The target is a nuclear transport factor 2 family protein from Mycobacteriales.

Target sequence: MNTDDSRVSWAPGSEEVRRAFTVFIDALNSGESQTIEALSCELAPSLPPEPGTTTVVDVRAITIEGANARVDAQTFHSAPGESASDAERINSGWNFVREAGAWKYCPLMWERGGAG

Starting minibinder: LRYALSPEEKEAYYEGLLKFFEKAEKSENAQARRLWRAYREYLETGDVEKFYEALKVVAPQTRRQFGYALAAAALRRGDPERAARVLRVFFRRS

The predicted pose of the binder on its target:
């Protein structure tokens, strides 16, 4: 039964992960490579962000397992010049690892329940 | 194609691809080393589909970044047919 008060607040660990996700999305949309790199784990690819804007529609779940976390969110990505109404909404996992005392975005730490 | 990259964007993706696999080759992380080996196999065989399957261990948004990078690398080598195949495989479900 989903009757708890999760709409008011999340567990303390979840709040920290949610903030890390929000900060990372903002950095991604700014296109500032140094900021993106500082918010990413050591193993994260040093690839440029995909051109355009990622919009978070909803955060569906936050799962924490030790030093690993995953934010399951509904997002869409709008390419430059693309209308938001044309962008496909997707549900995807955004993985974070605890590194140097902070939650870092880490797509290569896709361990359990990955995209496949 | 969803978006055409500028020459500057293509160069940045190509450079990032090289830097990542240099890092992956030296990594103590087994998953990173497995991706590096899969990348080496792709360079030898040209098997885009197989490499795409190996990249399913990363998030979908990251796979799109690799798609741009692999296409840029193919164009840099003068192989537009491979670039087109990479884009078809990596973006068929965007």
């Amino acid at each position: 039964m989903n009757t708890d008060d999760s709409r008011v607040s999340w567990a303390p660990g979840s709040e920290e992960v949610r903030r890390a996700f929000t900060v990372f999305i903002d950095a991604l949309n700014s296109g500032e490579s140094q900021t993106i790199e500082a918010l990413s784990c050591e193993l994260a690819p040093s690839l440029p962000p995909e051109p355009g804007t990622t919009t978070v529609v909803d955060v569906r779940a936050i799962t924490i397992e030790g030093a690993n976390a995953r934010v399951d969110a509904q997002t869409f990505h709008s390419a430059p010049g693309e209308s938001a109404s044309d962008a496909e909404r997707i549900n995807s996992g955004w993985n974070f690892v605890r590194e140097a005392g902070a939650w870092k975005y880490c797509p290569l730490m896709w361990e359990r329940g990955g995209a496949g | 194609l969803r978006y055409a990259l500028s020459p500057e964007e293509k160069e940045a993706y190509y450079e990032g691809l090289l830097k990542f696999f240099e890092k992956a080759e030296k990594s103590e992380n087994a998953q990173a080393r497995r991706l590096w080996r899969a990348y080496r196999e792709y360079l030898e065989t040209g098997d885009v589909e197989k490499f795409y399957e190996a990249l399913k261990v990363v998030a979908p948004q990251t796979r799109r970044q690799f798609g741009y990078a692999l296409a840029a690398a193919a164009l840099r080598r003068g192989d537009p047919e491979r670039a087109a195949r990479v884009l078809r495989v990596f973006f068929r479900r965007s």

Every structure and binding outcome here is computed, not measured.

Q: Do A to R at position 32, A to V at position 59 and R to Y at position 64 make a better or a worse binder?

A: A far worse one, by prediction. Binder R32 still rests on target L43, and V59 gains a backbone hydrogen bond to target P107. But Y64, in helix 4, cannot keep arginine's salt bridge to target E50, which may outweigh that gain. The starting design remains the incumbent.

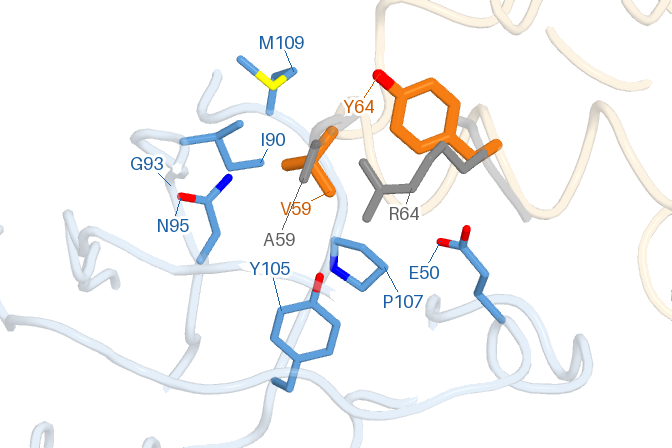
A to V at position 59 and R to Y at position 64 near target P107, M109 and E50, with old side chains gray, new ones orange and target residues blue. Here and below, any dashes link polar atoms that lie close in one sampled model; only those that persist from model to model count as bonds in the text.

Q: With Y to M at position 13 and K to A at position 23, does the variant bind less well than the incumbent?

A: Yes, it is predicted to bind far less well. Both swaps remove hydrogen bonds from helix 1 to the target's backbone: Y13 reached P48 and P49, and K23 reached E42 and A44. Methionine's packing against target L47 and P48 seems a poor substitute.

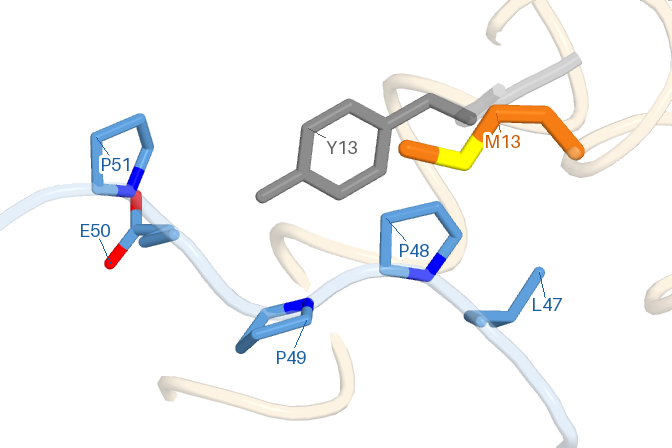
Y to M at position 13, beside target residues L47 to P51.

Q: What's the verdict on Q to E at position 61, T to M at position 62 and R to S at position 64?

A: Unfavourable, with much weaker predicted binding. In helix 4, E61 gives up glutamine's packing on target W94 and hydrogen bond to Y105, while S64 loses the bridge to target E50. Binder M62 adds contact with target P45, apparently too little to compensate.

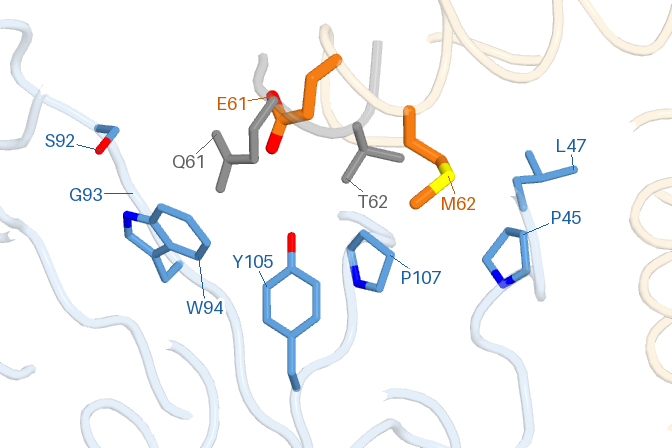
Q to E at position 61 and T to M at position 62, near target P45, W94, Y105 and P107.

Q: Is binding preserved with G to L at position 16 and F to I at position 20?

A: No, predicted binding falls sharply, and the variant cannot be placed reliably. In helix 1, G16 grazed target S46 and L47, while F20 lay against P45 and L108. Leucine may crowd that spot, or isoleucine may poorly replace the ring.

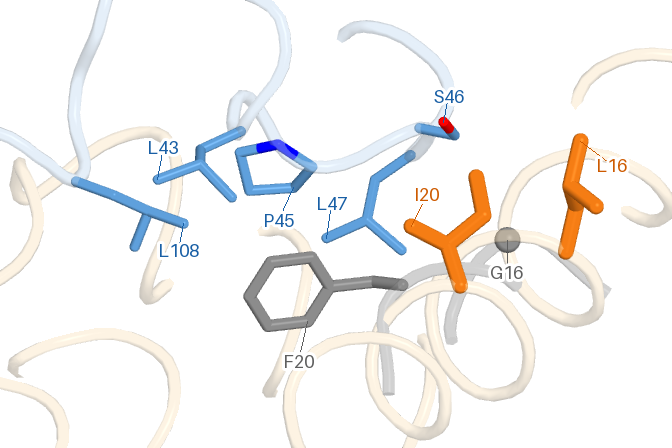
G to L at position 16 and F to I at position 20, overlaid on the incumbent's pose near target P45, S46, L47 and L108.

Q: Is the binder better or worse with F to Y at position 20 and L to A at position 35?

A: Worse, in the model. Binder Y20 keeps the ring's contacts with target P45 and L108, and position 35, in helix 2, loses only a glancing touch on L108. These contacts don't explain the drop.

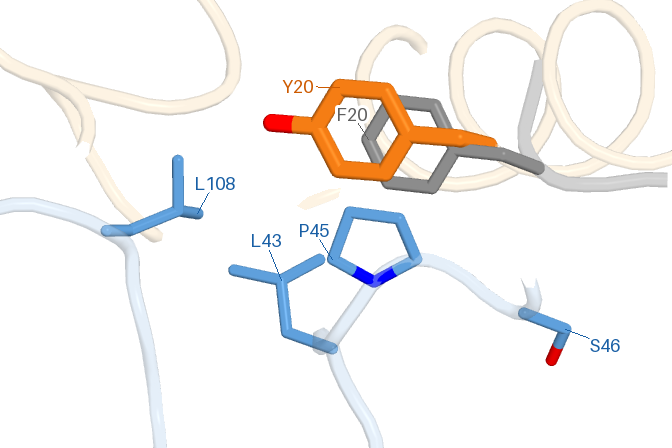
F to Y at position 20, beside target P45 and L108.

Q: Do Q to L at position 31 and Y to I at position 68 weaken binding?

A: No, predicted binding improves, and this variant becomes the incumbent. In helix 2, Q31 only skimmed the target, whereas the nonpolar L31 settles against its M109 and E111. Binder I68 still touches target E50, and binder Y3 gains a hydrogen bond to that glutamate. Either swap could be responsible.

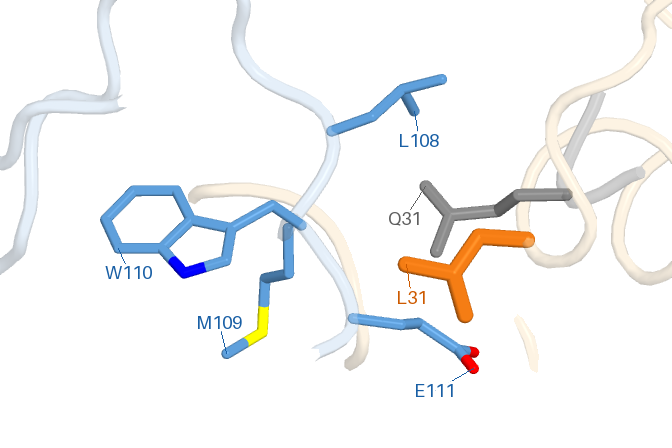
Q to L at position 31, beside target residues L108 to E111.

Q: What's the verdict on K to M at position 23, N to D at position 29 and R to E at position 64?

A: Unfavourable: computed binding is much weaker. Binder M23 and D29 both stay against target L43, but methionine cannot make lysine's hydrogen bonds. Binder E64 also puts a negative charge beside target E50, probably turning attraction into repulsion.

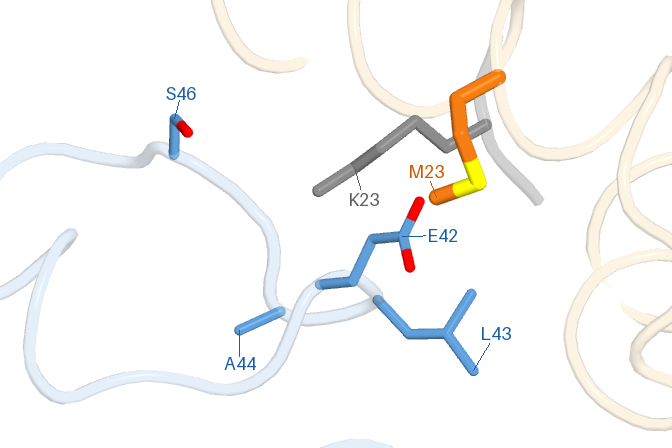
K to M at position 23, near target E42, L43 and A44.

Q: Does binding survive L to F at position 31, P to D at position 60 and R to E at position 64?

A: No, it is predicted to be far weaker, with no trustworthy pose. Binder L31 had packed against target M109 and E111, and P60 against target S92. Reversing the charge that faced target E50 is again a suspect, though any of the three could contribute.

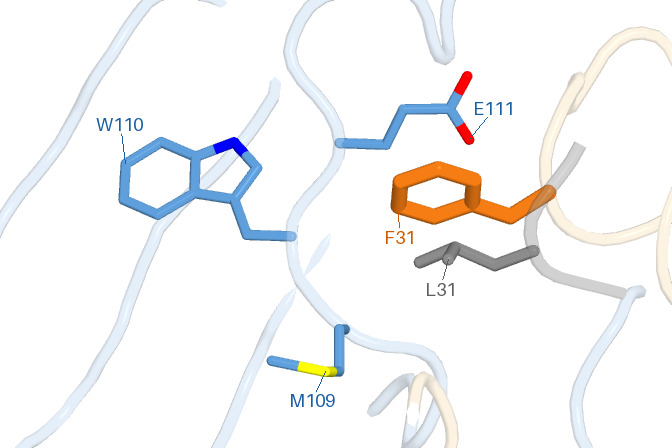
L to F at position 31, near target M109, W110 and E111.

Q: Do R to Y at position 2, L to T at position 5 and R to L at position 64 make a better or a worse binder?

A: A far worse one, as modelled. The binder shifts, none of the new residues keeps steady contact, and the salt bridges to target E82 and E50 disappear. Every variant without R64 has fared badly, suggesting its charge matters, although it is never swapped alone.

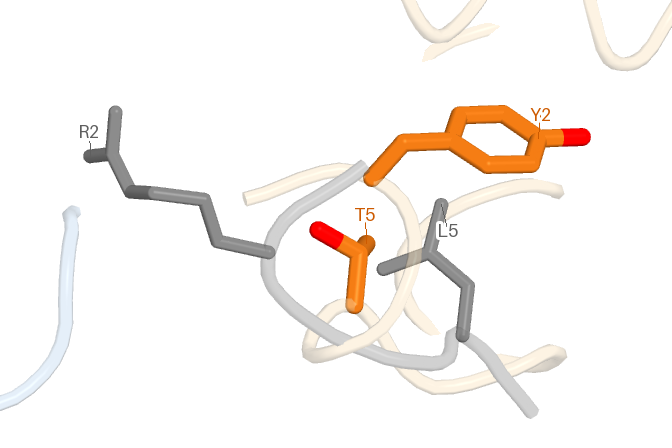
R to Y at position 2 and L to T at position 5, with the old binder overlaid on the new pose and no target residue near enough to draw.

Q: With T to M at position 62 and Q to R at position 65, does the variant bind less well?

A: No, it is expected to bind about as well, so the incumbent stays. Binder R65 keeps glutamine's hydrogen bonds to the backbone of target L47 and P48, and M62 reaches target P45 as well as P107. Losses elsewhere, including binder Q61's bond to target Y105, may cancel any gain.

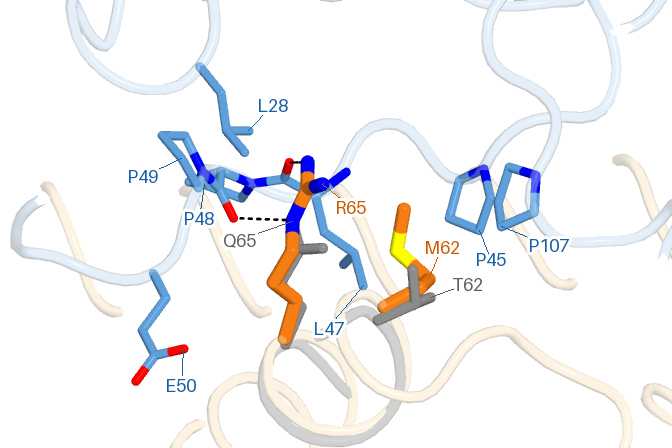
T to M at position 62 and Q to R at position 65, near target P45, L47, P48 and P107.

Q: What's the verdict on L to V at position 17, K to L at position 23 and V to L at position 58?

A: Unfavourable, with a large predicted loss. Binder V17 remains marginal, and L58 adds contact with target P107. But L23 cannot hydrogen-bond to the backbone of target E42 and A44. All three nonpolar replacements for K23 accompany steep drops, pointing to a need for its amine.

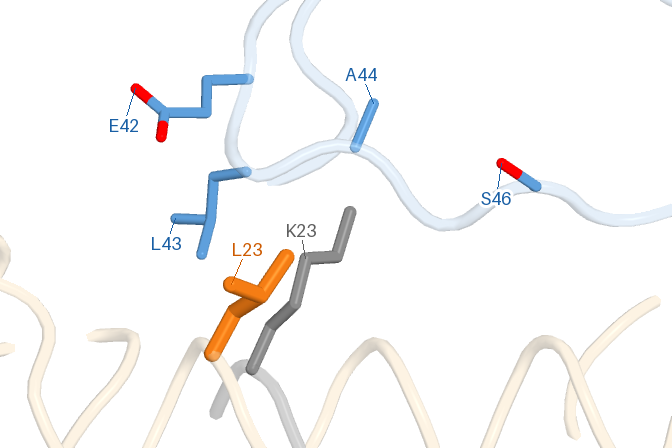
K to L at position 23, near target E42, L43 and A44.

Q: Is binding preserved with R to E at position 2, Q to M at position 61 and F to P at position 91?

A: Yes, essentially preserved in the prediction, and the incumbent stays. Binder E2 loses the bridge to target E82, M61 trades a hydrogen bond for packing on target L28 and Y105, and P91 loses a faint touch on E50. A new salt bridge from binder R93 to target E50 may compensate.

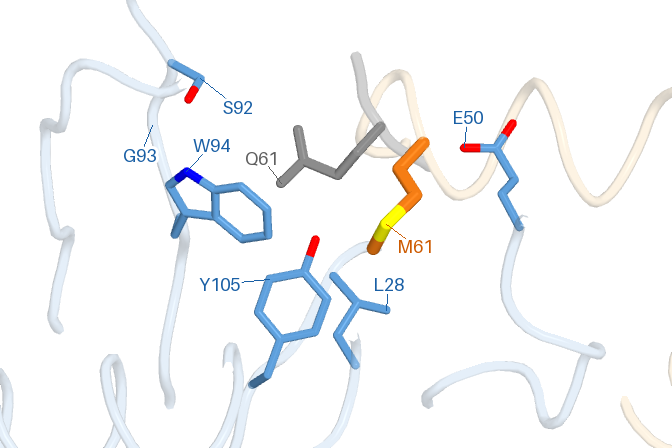
Q to M at position 61, near target L28, W94 and Y105.

Q: Is the binder better or worse with A to W at position 12, Q to F at position 65 and S to H at position 94?

A: Far worse by prediction, and its placement is uncertain. Binder A12 sat near target P48, where tryptophan may not fit, and the backbone of binder S94 bonded to target E88. Phenylalanine's side chain also cannot supply Q65's hydrogen bonds to target L47 and P48.

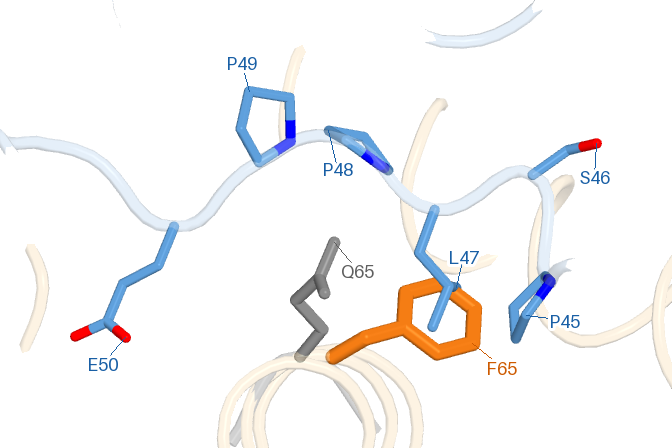
Q to F at position 65, overlaid on the incumbent's pose near target L47, P48 and P49.

Q: Do N to H at position 29, A to D at position 59 and T to M at position 62 weaken binding?

A: No, modelled binding improves, and all three enter the new incumbent. In the loop before helix 4, D59 keeps alanine's backbone bond to target P107 and adds hydrogen bonds to N95 and Y105, a natural job for a carboxylate. Binder H29 stays on target L43, and M62 adds P45. Aspartate is a plausible source of the gain, but it isn't tested alone.

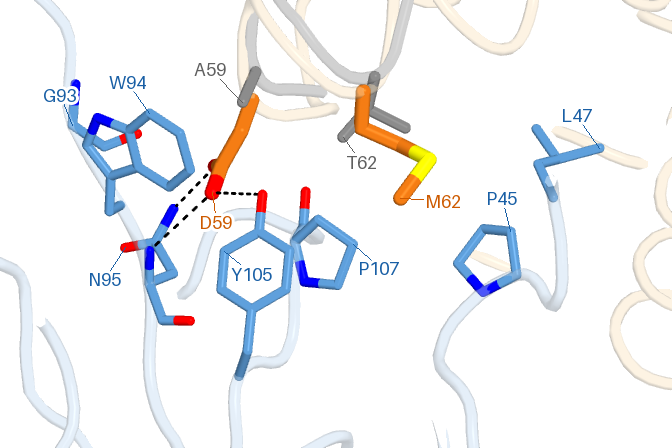
A to D at position 59 and T to M at position 62, near target P45, N95, Y105 and P107.

Q: What's the verdict on Y to M at position 3 and D to F at position 59?

A: Unfavourable: predicted binding is far weaker, and no dependable pose emerges. Binder Y3 had hydrogen-bonded to target E50 and nestled against P51, A79 and P80, while D59 bonded to target N95 and Y105. Neither replacement suits those polar roles.

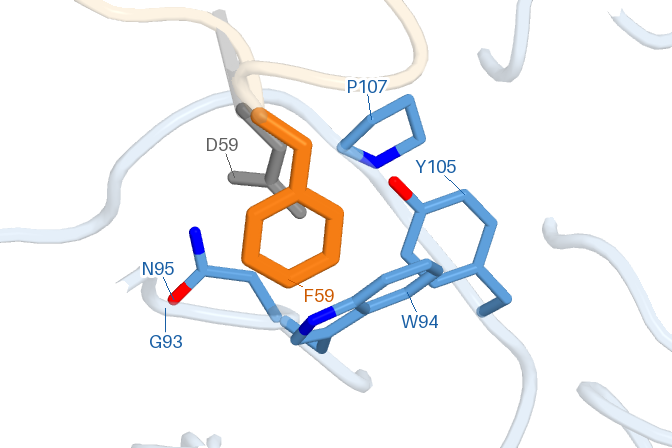
D to F at position 59, overlaid on the incumbent's pose near target N95, Y105 and P107.

Q: Is binding preserved with Y to V at position 3 and F to K at position 91?

A: No, the model shows it greatly reduced. Valine seems too short to reach the target prolines that tyrosine covered. In helix 5, K91 loses the ring's packing on target E50 and forms no salt bridge despite its charge.

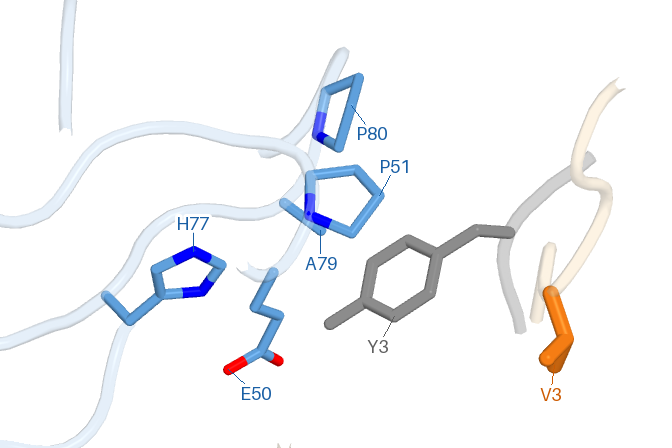
Y to V at position 3, near target E50, P51, A79 and P80.

Q: Do R to W at position 2, L to A at position 5 and Q to A at position 65 make a better or a worse binder?

A: A far worse one, by prediction. Binder positions 2 and 5 lose touch with the target, and A65 retains only packing on target L47. Since R2 was replaced at little cost earlier, the missing hydrogen bonds from position 65 look the likelier cause.

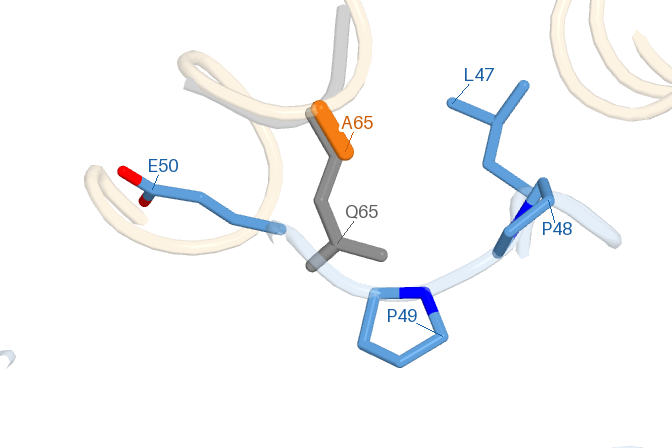
Q to A at position 65, near target L47, P48 and P49.

Q: With A to F at position 32 and R to Y at position 93, does the variant bind less well?

A: Yes, less well in the model. Binder F32 reaches target L108 as well as L43, but binder L31 and V57 lose their hold on target M109. Near the binder's end, Y93 also drops the salt bridge to target E88. The extra packing apparently cannot cover these losses.

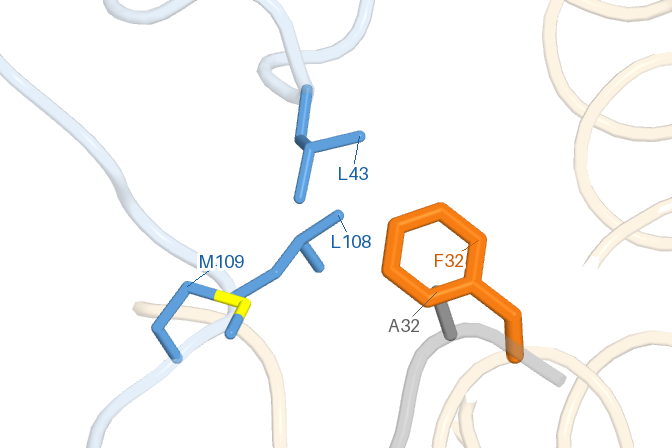
A to F at position 32, near target L43, L108 and M109.

Q: What's the verdict on L to N at position 35 and P to S at position 60?

A: Unfavourable, with far weaker predicted binding. Binder position 35 still only grazes target L108, S60 loses proline's contact with target S92, and contacts with target L43 and M109 slip elsewhere. Perhaps L35 and P60 help hold the binder's shape.

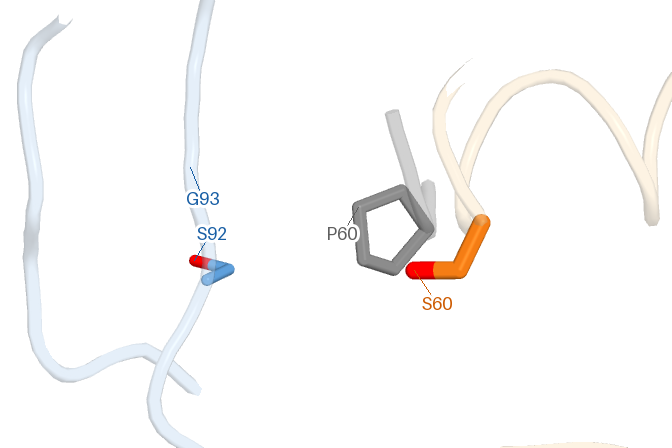
P to S at position 60, near target S92 and G93.

The best design is the incumbent from round 14, predicted to bind far better than the start, with a confidently modelled interface. It carries L31 and I68 from round 6, plus H29, D59 and M62.

Final minibinder: LRYALSPEEKEAYYEGLLKFFEKAEKSEHALARRLWRAYREYLETGDVEKFYEALKVVDPQMRRQFGIALAAAALRRGDPERAARVLRVFFRRS

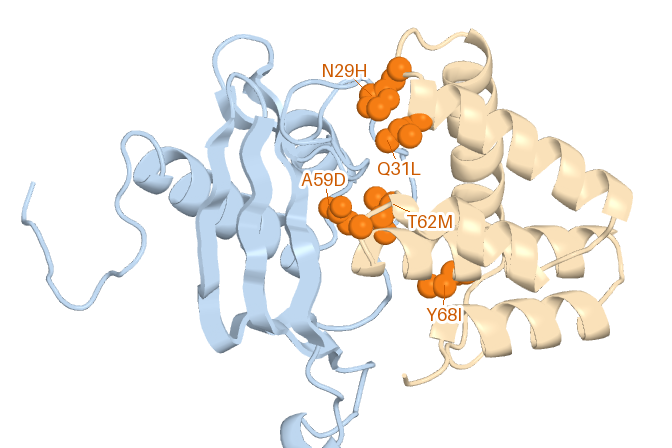
The final complex, with the target pale blue, the binder pale orange and side chains that differ from the start as orange spheres.

So what does this target want? Swaps always came in groups, so each preference is an inference. Along the target's proline-rich loop from E42 to P51, the predictions favor hydrogen-bond donors facing the backbone: binder K23, Y13, and glutamine or arginine at 65. They also favor a positive R64 opposite target E50. Beside target N95 and Y105, they favor a short hydrogen-bond acceptor, binder D59.

Around these polar anchors, the favored packing comes from binder F20 and M62 on target P45, L31 on M109, P60 on S92, and Y3 against P51 and P80. Binder positions 2, 61 and 91 look more forgiving. The predictions argue against making the polar anchors nonpolar, putting an acid at 64, adding bulk at 12, 16 or 32, or replacing L35 with a smaller or polar residue.